Mutations in a nanobody designed against a LysR family transcriptional regulator

An aspartate sits in the middle of the site on this LysR family transcriptional regulator from Lactobacillaceae, with leucines on one side of it and further acidic residues on the other. The binder is a nanobody (VHH), numbered sequentially along its chain. None of the designs has been made or assayed, and all structures and binding effects are predictions.

Target: MNLRHLVFFKELARTQHMSQAAENLGISQPSLSYAIKKLEEELHVPLFEPDGRNIRLTNLGETYLKYVTVALNNLDAGDELLSQLVNPNTGHINLGERKISCVNA

Starting nanobody: QVQLQESGGGLVQAGGSLRLSCAGSGRTYRIKGWAWFRQAPGKEREFVSSIDRSDGDTVYRDSVKGRFTIARDNAANAVYLQMNSLKPEDTAVYYCAAKRLFSAFSYWGQGTQVTVSS

Folding the sequences together gives this model.
Amino acid sequence: MNLRHLVFFKELARTQHMSQAAENLGISQPSLSYAIKKLEEELHVPLFEPDGRNIRLTNLGETYLKYVTVALNNLDAGDELLSQLVNPNTGHINLGERKISCVNA
Amino acid sequence: QVQLQESGGGLVQAGGSLRLSCAGSGRTYRIKGWAWFRQAPGKEREFVSSIDRSDGDTVYRDSVKGRFTIARDNAANAVYLQMNSLKPEDTAVYYCAAKRLFSAFSYWGQGTQVTVSS
Repeated sequence: MNLRHLVFFKELARTQHMSQAAENLGISQPSLSYAIKKLEEELHVPLFEPDGRNIRLTNLGETYLKYVTVALNNLDAGDELLSQLVNPNTGHINLGERKISCVNA
Repeated sequence: QVQLQESGGGLVQAGGSLRLSCAGSGRTYRIKGWAWFRQAPGKEREFVSSIDRSDGDTVYRDSVKGRFTIARDNAANAVYLQMNSLKPEDTAVYYCAAKRLFSAFSYWGQGTQVTVSS
């Protein structure tokens, strides 16, 4: 499973508009469409359905979105923690149970 | 967490050039990509160009290809948009945007006005 596809899924779920989501992600609309198709194939369920010229989440898509949101939030929190631990431009580094102030040289 | 400030906007004649700059401050290590968007009066905001912070891969809106060049300076936590052969249709407020690794573009500047006169 490709984590980028989960990011694309979350943004498409938020906008429910293919071209707007692609713009907000900084990718082409064919790349977004391909990523969603691959994700649905891997899960063996439709996450979206046609809604005129647009799309909308299915009930399964709404359910999956809850878990994708939690998963991506956890990864984002981990990235934030690592940034604080190793970035010399932060005024503070937290190493486990210790806090170390870091002065940018 | 991340603050973006655009500069370099102004008034320019058609056929002229302008260079936009955007400086990031705060937790800039979190920035994994940069973009420029624009919004003309009475129109929706539209994507102009993006650049990946790591590999420098770029995307351009078709109407600006060959005229605009996006560039980043990772050491300065900055992104630039060189705009050549400007047309009146390029008149808009230009917004700097940035993204984290696991998100769409979610950090936004205040915008800088570009006006191209005939």

The aspartate is target D76, which shares a helix with L72, L75, D79, E80, S83 and Q84. In the starting model, binder R27 and R30 in CDR1 and R100 in CDR3 form salt bridges along this helix, while binder F102 rests on L72 and L75. Binder A104, F105 and the framework residues F37 and F47 face a second patch, around target E11 and E23 to G26. Each mutant is built on and compared with the template, the best design up to that point.

1. S103F and F105T, both in CDR3, are expected to hurt severely. In the template, binder S103 only grazes target V7, whereas F105 lies against L25 and G26 and forms a backbone hydrogen bond with N24. The mutant has no reliable bound model. Crowding at 103 and loss of the ring at 105 are both plausible causes.

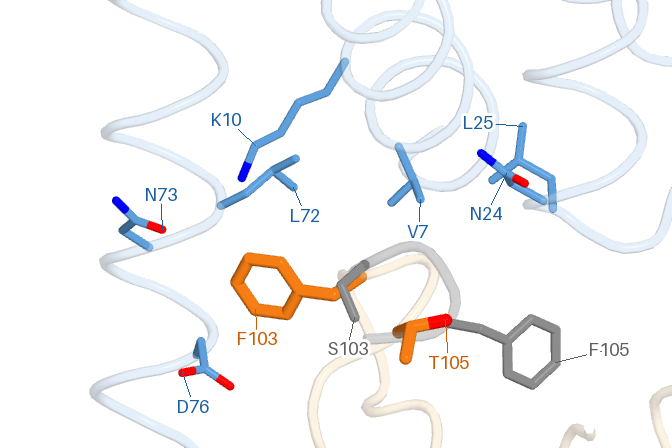
S103F and F105T near target V7, N24, L25 and L72, with old side chains in gray, new ones in orange and target residues in blue. These views use one predicted model apiece and draw its polar contacts as dashes; the text goes by what most predictions agree on, which may be fewer bonds.

2. With D55S in CDR2 and L101R in CDR3, computed binding goes up. Binder L101 has no steady contact, but R101 reaches target D79 and forms a salt bridge. Binder R30 gives up its own bridge to D79 and gains a hydrogen bond to the D76 backbone. Position 55 stays clear of the target, so the arginine is the likelier contributor, although removing an aspartate may also suit this acidic site. This mutant becomes the template.

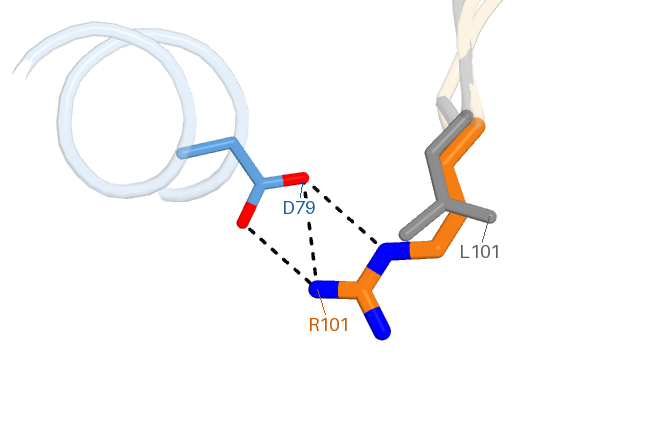
L101R beside target D79.

3. V59L in CDR2 and A104M in CDR3 leave computed binding about level. Valine and leucine at 59 both touch target I27. Methionine keeps the alanine's contacts with E11 and N24 and extends to L25. Elsewhere, binder F37 meets N24 and F102 meets L3, but F105 loses its backbone hydrogen bond to N24. These gains and losses may cancel, and the template is retained.

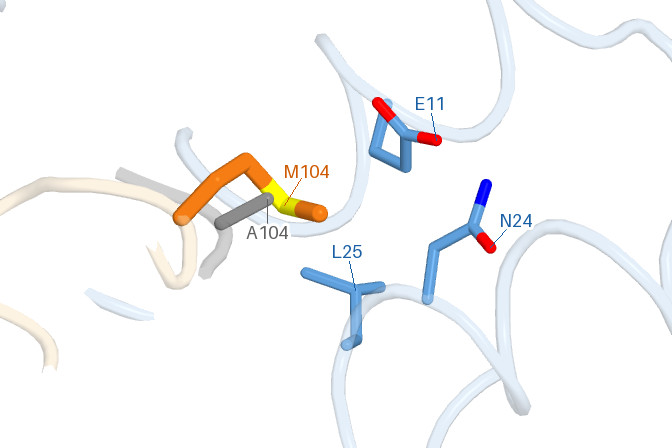
A104M among target E11, N24 and L25.

4. Computed binding falls steeply with R101N and S103R. Neutral asparagine cannot reproduce the salt bridge from binder R101 to target D79, and the new arginine puts a long, charged side chain where serine just brushes the nonpolar V7. Either could be responsible, since no dependable pose emerges to tell them apart.

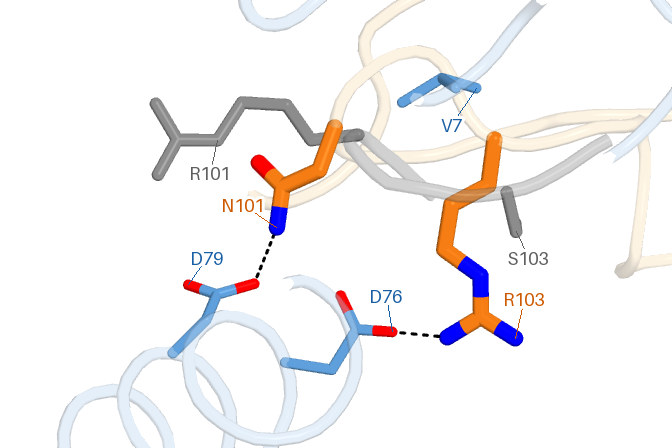
R101N and S103R with target V7, D76 and D79.

5. The pair Y29F and A104G is expected to hurt badly. Binder Y29, in CDR1, lies against target S83 in the template, and A104 against E11 and N24. The mutations remove only a hydroxyl and a methyl group, yet the mutant cannot be placed on the target with confidence. Glycine may loosen CDR3 as well as giving up packing, but its effect is not isolated.

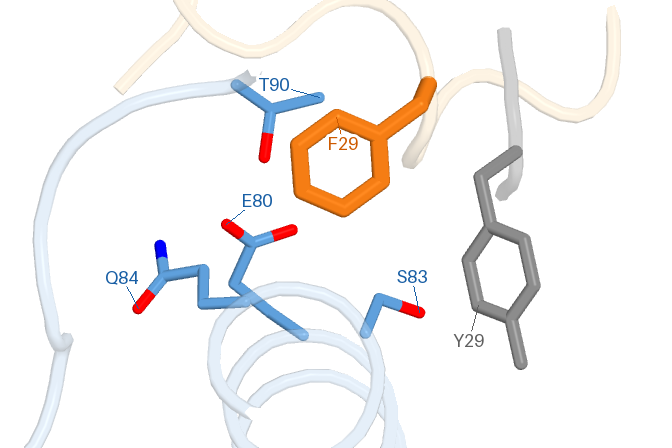
Y29F near target E80, S83 and Q84.

6. S50N in CDR2, combined with R100N, lowers computed binding. In the template, binder S50 sits against target G26 and hydrogen-bonds to its backbone, and R100 pairs with D76. Each asparagine makes only glancing contact with the corresponding residue. The lost hydrogen bond and the lost salt bridge are both reasonable explanations.

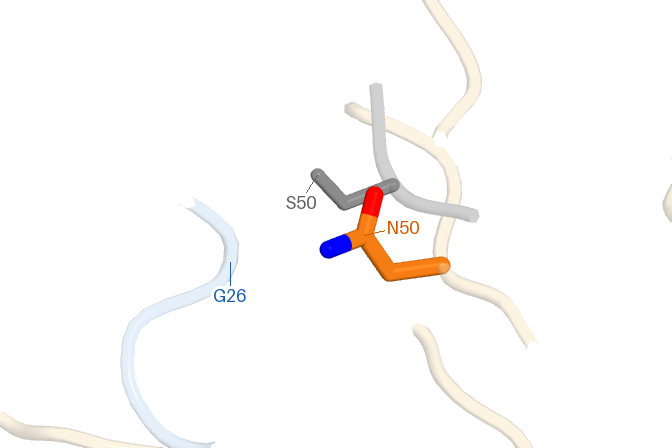
S50N next to target G26.

7. A104V and F105Y are expected to help. Binder V104 stays against target E11 but leaves N24, while Y105 only skims N24 and L25, without the backbone hydrogen bond or close packing of F105. Binder F37 now contacts N24 and F102 reaches L3, though binder E46 comes near the like-charged target E23. The direct contacts do not explain the gain, which may come from a shift in how the loop is seated. Both mutations enter the template.

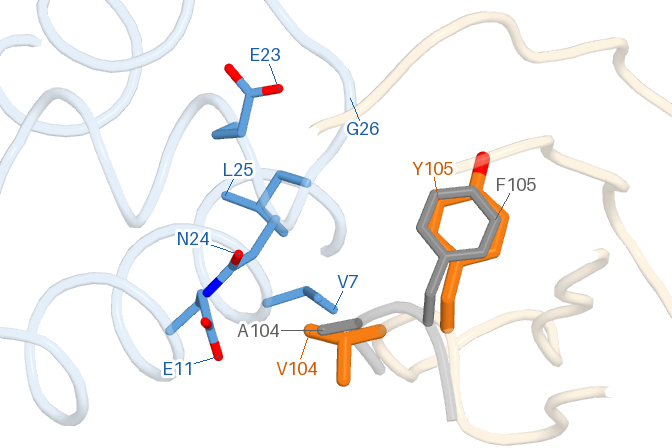
A104V and F105Y facing target V7, E11 and the stretch from E23 to G26.

8. For R30G with Y105M, computed binding drops sharply. In the template, binder R30 bridges to target D76 and E80, hydrogen-bonds to the D76 backbone, and lies along D79, E80 and S83. Glycine has no side chain to do any of this, and the mutant yields no trustworthy complex. Because Y105 touches the target so lightly, the missing arginine is the stronger suspect.

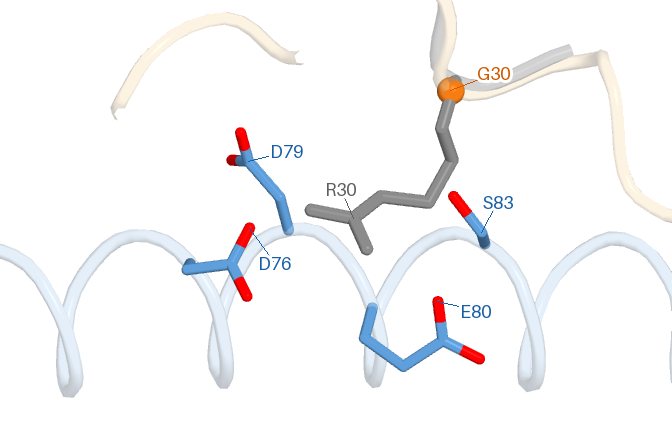
R30G overlaid on the template's pose, with target D76, D79, E80 and S83.

9. R53K in CDR2 and the reversion R101L are expected to hurt considerably. Neither arginine nor lysine at 53 makes steady contact. Leucine at 101 merely grazes target D79, so that salt bridge is gone. Binder R30 also loses its hydrogen bond to the D76 backbone and its contact with S83, and F102 leaves L72. This suggests that R101 helps hold its neighbours against the helix.

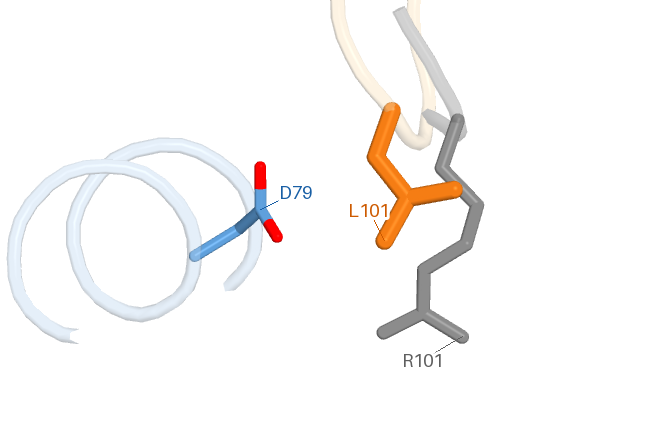
R101L beside target D79.

10. S50N, paired this time with R101K, sends computed binding far down. Binder S50 has no steady contact in the current template, and N50 barely reaches target G26. K101 keeps the positive charge but only brushes D76 and D79, forming no salt bridge. Binder R100 and F102 close in on D76, the latter with a backbone hydrogen bond, while R30 loses its bonds to D76 and its packing on D79. Arginine's reach and broad guanidinium group may matter beyond charge, though S50N could share the blame.

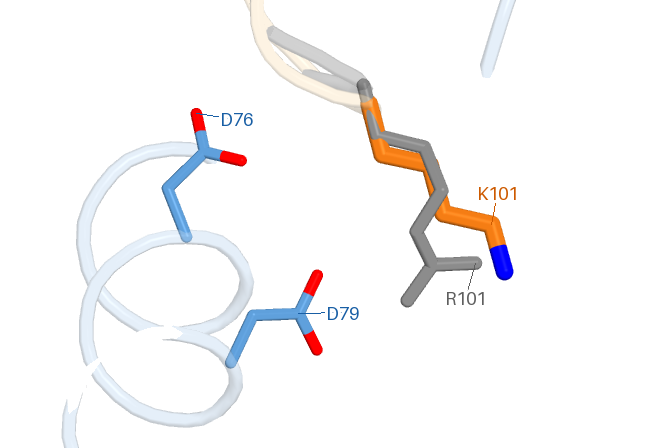
R101K near target D76 and D79.

11. A large fall in computed binding follows Y29M and R101H. Methionine replaces the ring that rests on target S83. Histidine, shorter than arginine and mostly uncharged at neutral pH, is a poor candidate for the bridge to D79. The mutant's placement is too uncertain to assign contacts, but the result agrees with the other replacements of binder R101.

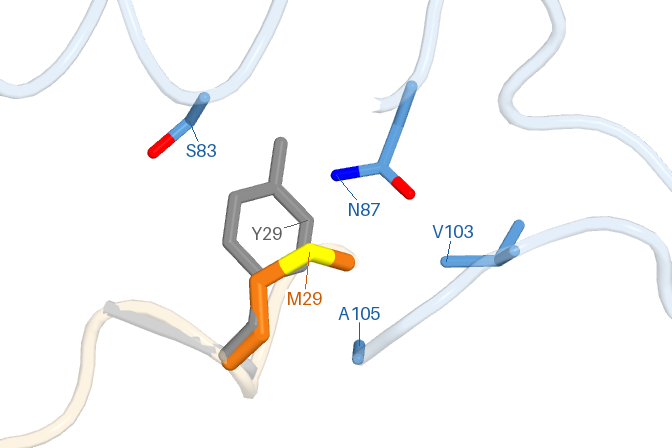
Y29M superimposed on the template's pose, near target S83 and N87.

12. Together, F102L and Y105K are expected to hurt greatly. In the template, binder F102 packs against target L3, L72, L75 and D79, and Y105 lies lightly on N24 and L25. Leucine keeps a hydrophobic group at 102, whereas lysine swaps a ring for a flexible charge near L25 and is perhaps the more disruptive. No credible bound model is available to confirm this.

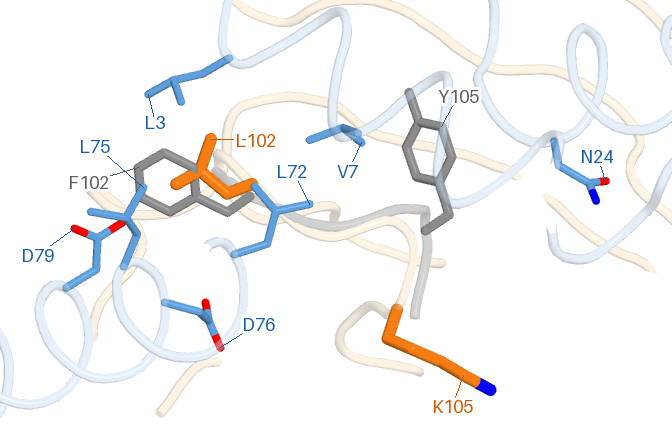
F102L and Y105K with target L3, V7, N24, L72, L75 and D76.

13. Computed binding goes down with F102V and the reversion V104A. Binder V102 keeps target L3 and L75 and meets D76, but no longer reaches L72 or D79. A104 makes only faint contact with V7, E11 and L25, where valine sat firmly against E11. Both side chains shrink, so looser packing is a plausible cause.

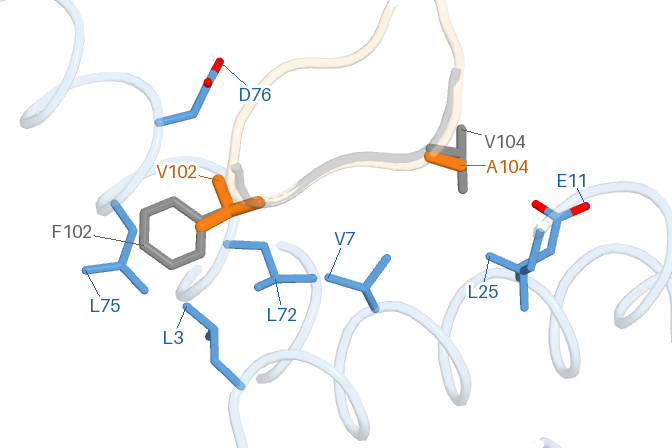
F102V and V104A among target L3, V7, E11, L25, L75 and D76.

14. R27Y and F102I are expected to hurt substantially. Binder Y27 contacts target Q84 and hydrogen-bonds to its backbone, but the arginine's salt bridge to E80 is lost. I102 touches L75 and D76 and lets go of L3, L72 and D79. Like valine, isoleucine branches close to the backbone and may fit this patch poorly, although the lost charge could matter as much.

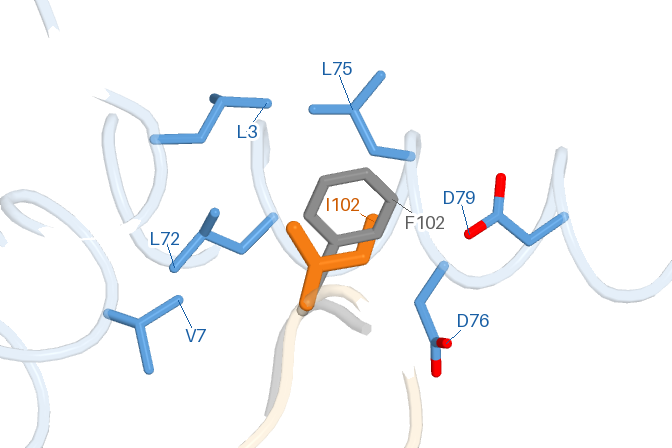
F102I near target L3, L72, L75 and D76.

15. With R100S and V104N, computed binding goes down by a wide margin. Binder S100 hydrogen-bonds to target D76 in place of the salt bridge. N104 leaves E11 to touch L25 and bond to the N24 backbone. Binder R27 gains packing on E80 and Q84, while R30 loses its packing on D79. The new hydrogen bonds apparently do not make up for the charge pair and the valine's packing.

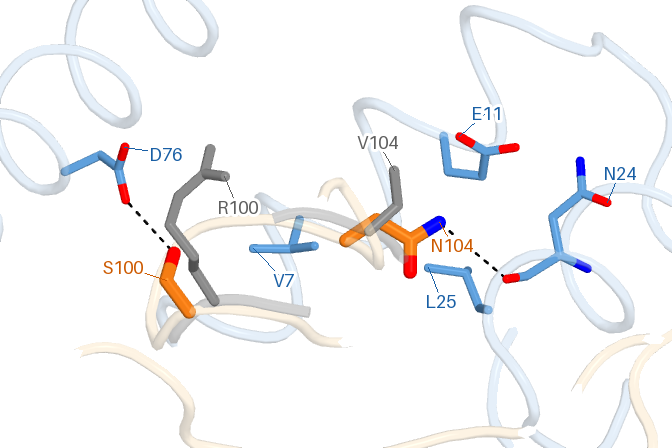
R100S and V104N with target E11, N24, L25 and D76.

16. R30H plus R100Y is expected to hurt heavily. Both template arginines pair with target D76, and binder R30 also pairs with E80. Neither ring offers a dependable positive charge, and the mutant settles into no convincing pose. Leaving these carboxylates without partners is the probable cost.

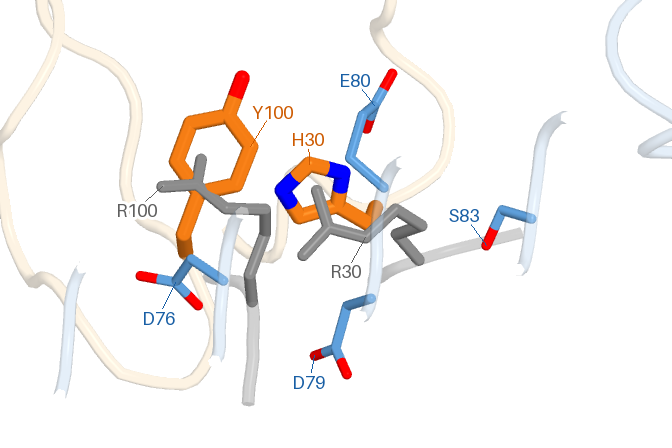
R30H and R100Y along target D76, D79, E80 and S83.

17. Y29R with F102L raises computed binding. Binder R29 only brushes target S83, where tyrosine packed. L102 keeps L3 and L75 while releasing L72 and D79, and binder R30 regains a salt bridge to D79. The smaller leucine may make room for that bridge, and R29 adds positive charge near the acidic helix, but neither is tested alone. The result points to Y105K as the likelier problem in mutant 12. Both mutations are carried into the template.

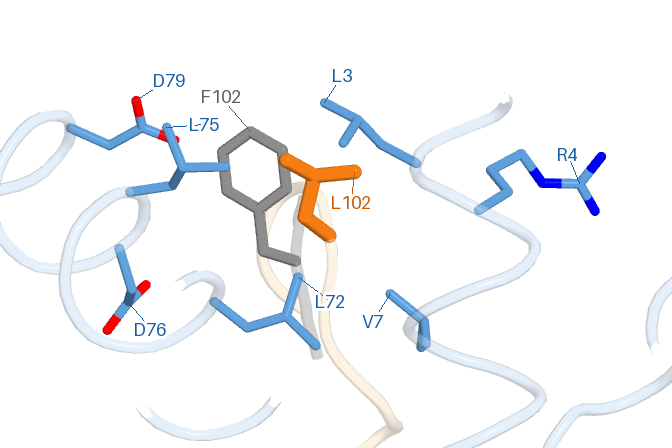
F102L among target L3, L72, L75, D76 and D79.

18. R27K and R29K make no appreciable difference to computed binding. Binder K27 only grazes target E80, without the arginine's salt bridge, and K29 lightly touches S83 and V86. At this edge of the interface, positive charge may be enough without a specific pairing. The template is unchanged.

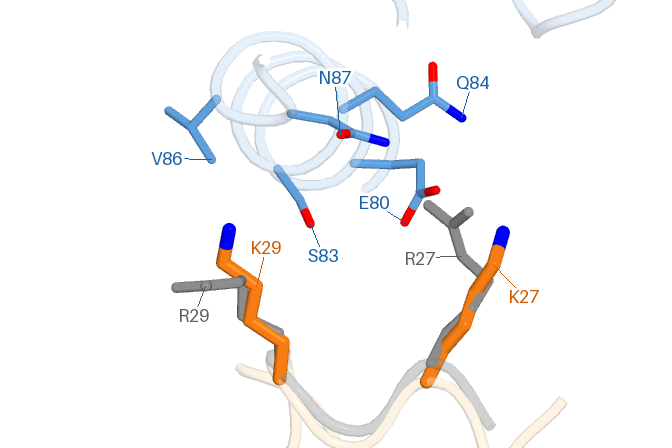
R27K and R29K near target E80, S83, Q84 and V86.

The best design is mutant 17, which carries Y29R, D55S, L101R, F102L, A104V and F105Y. Its modelled interface is confident, and its computed binding is far above that of the starting nanobody.

Final nanobody: QVQLQESGGGLVQAGGSLRLSCAGSGRTRRIKGWAWFRQAPGKEREFVSSIDRSSGDTVYRDSVKGRFTIARDNAANAVYLQMNSLKPEDTAVYYCAAKRRLSVYSYWGQGTQVTVSS

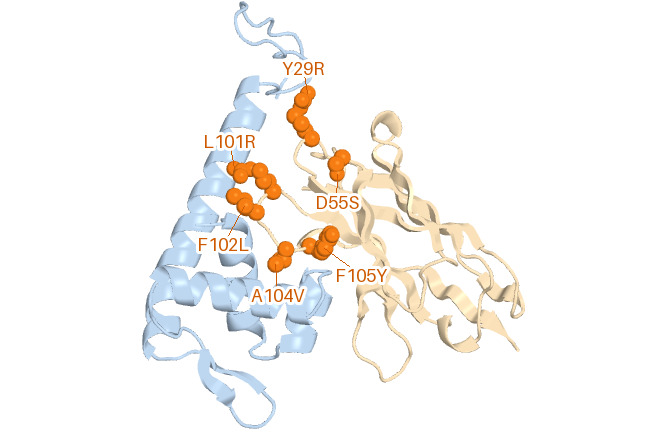
The whole final complex, with the target in pale blue, the binder in pale orange and side chains that differ from the start as orange spheres.

The predictions favor a binder that lines the target's acidic helix with positive charge. Binder R30 spans target D76, D79 and E80, R100 pairs with D76, and R101 pairs with D79. Every mutant that replaces one of these arginines has lower computed binding, even with lysine at 101, though each carries a second mutation. At binder positions 27 and 29, lysine appears to serve about as well as arginine.

Beside these charges, the models favor a hydrophobic residue at binder position 102 against target L3 and L75, with leucine or phenylalanine preferred to valine or isoleucine. They also favor a nonpolar side chain such as valine at 104 against target E11, and an aromatic ring at 105. The framework completes the interface, with binder F37 on target N24, F47 on E23 and G26, and R61 paired with E23. On the evidence of paired mutations, the changes to avoid are loss of the central arginines, bulky residues at 103, glycine or asparagine at 104, nonaromatic residues at 105, and asparagine at 50.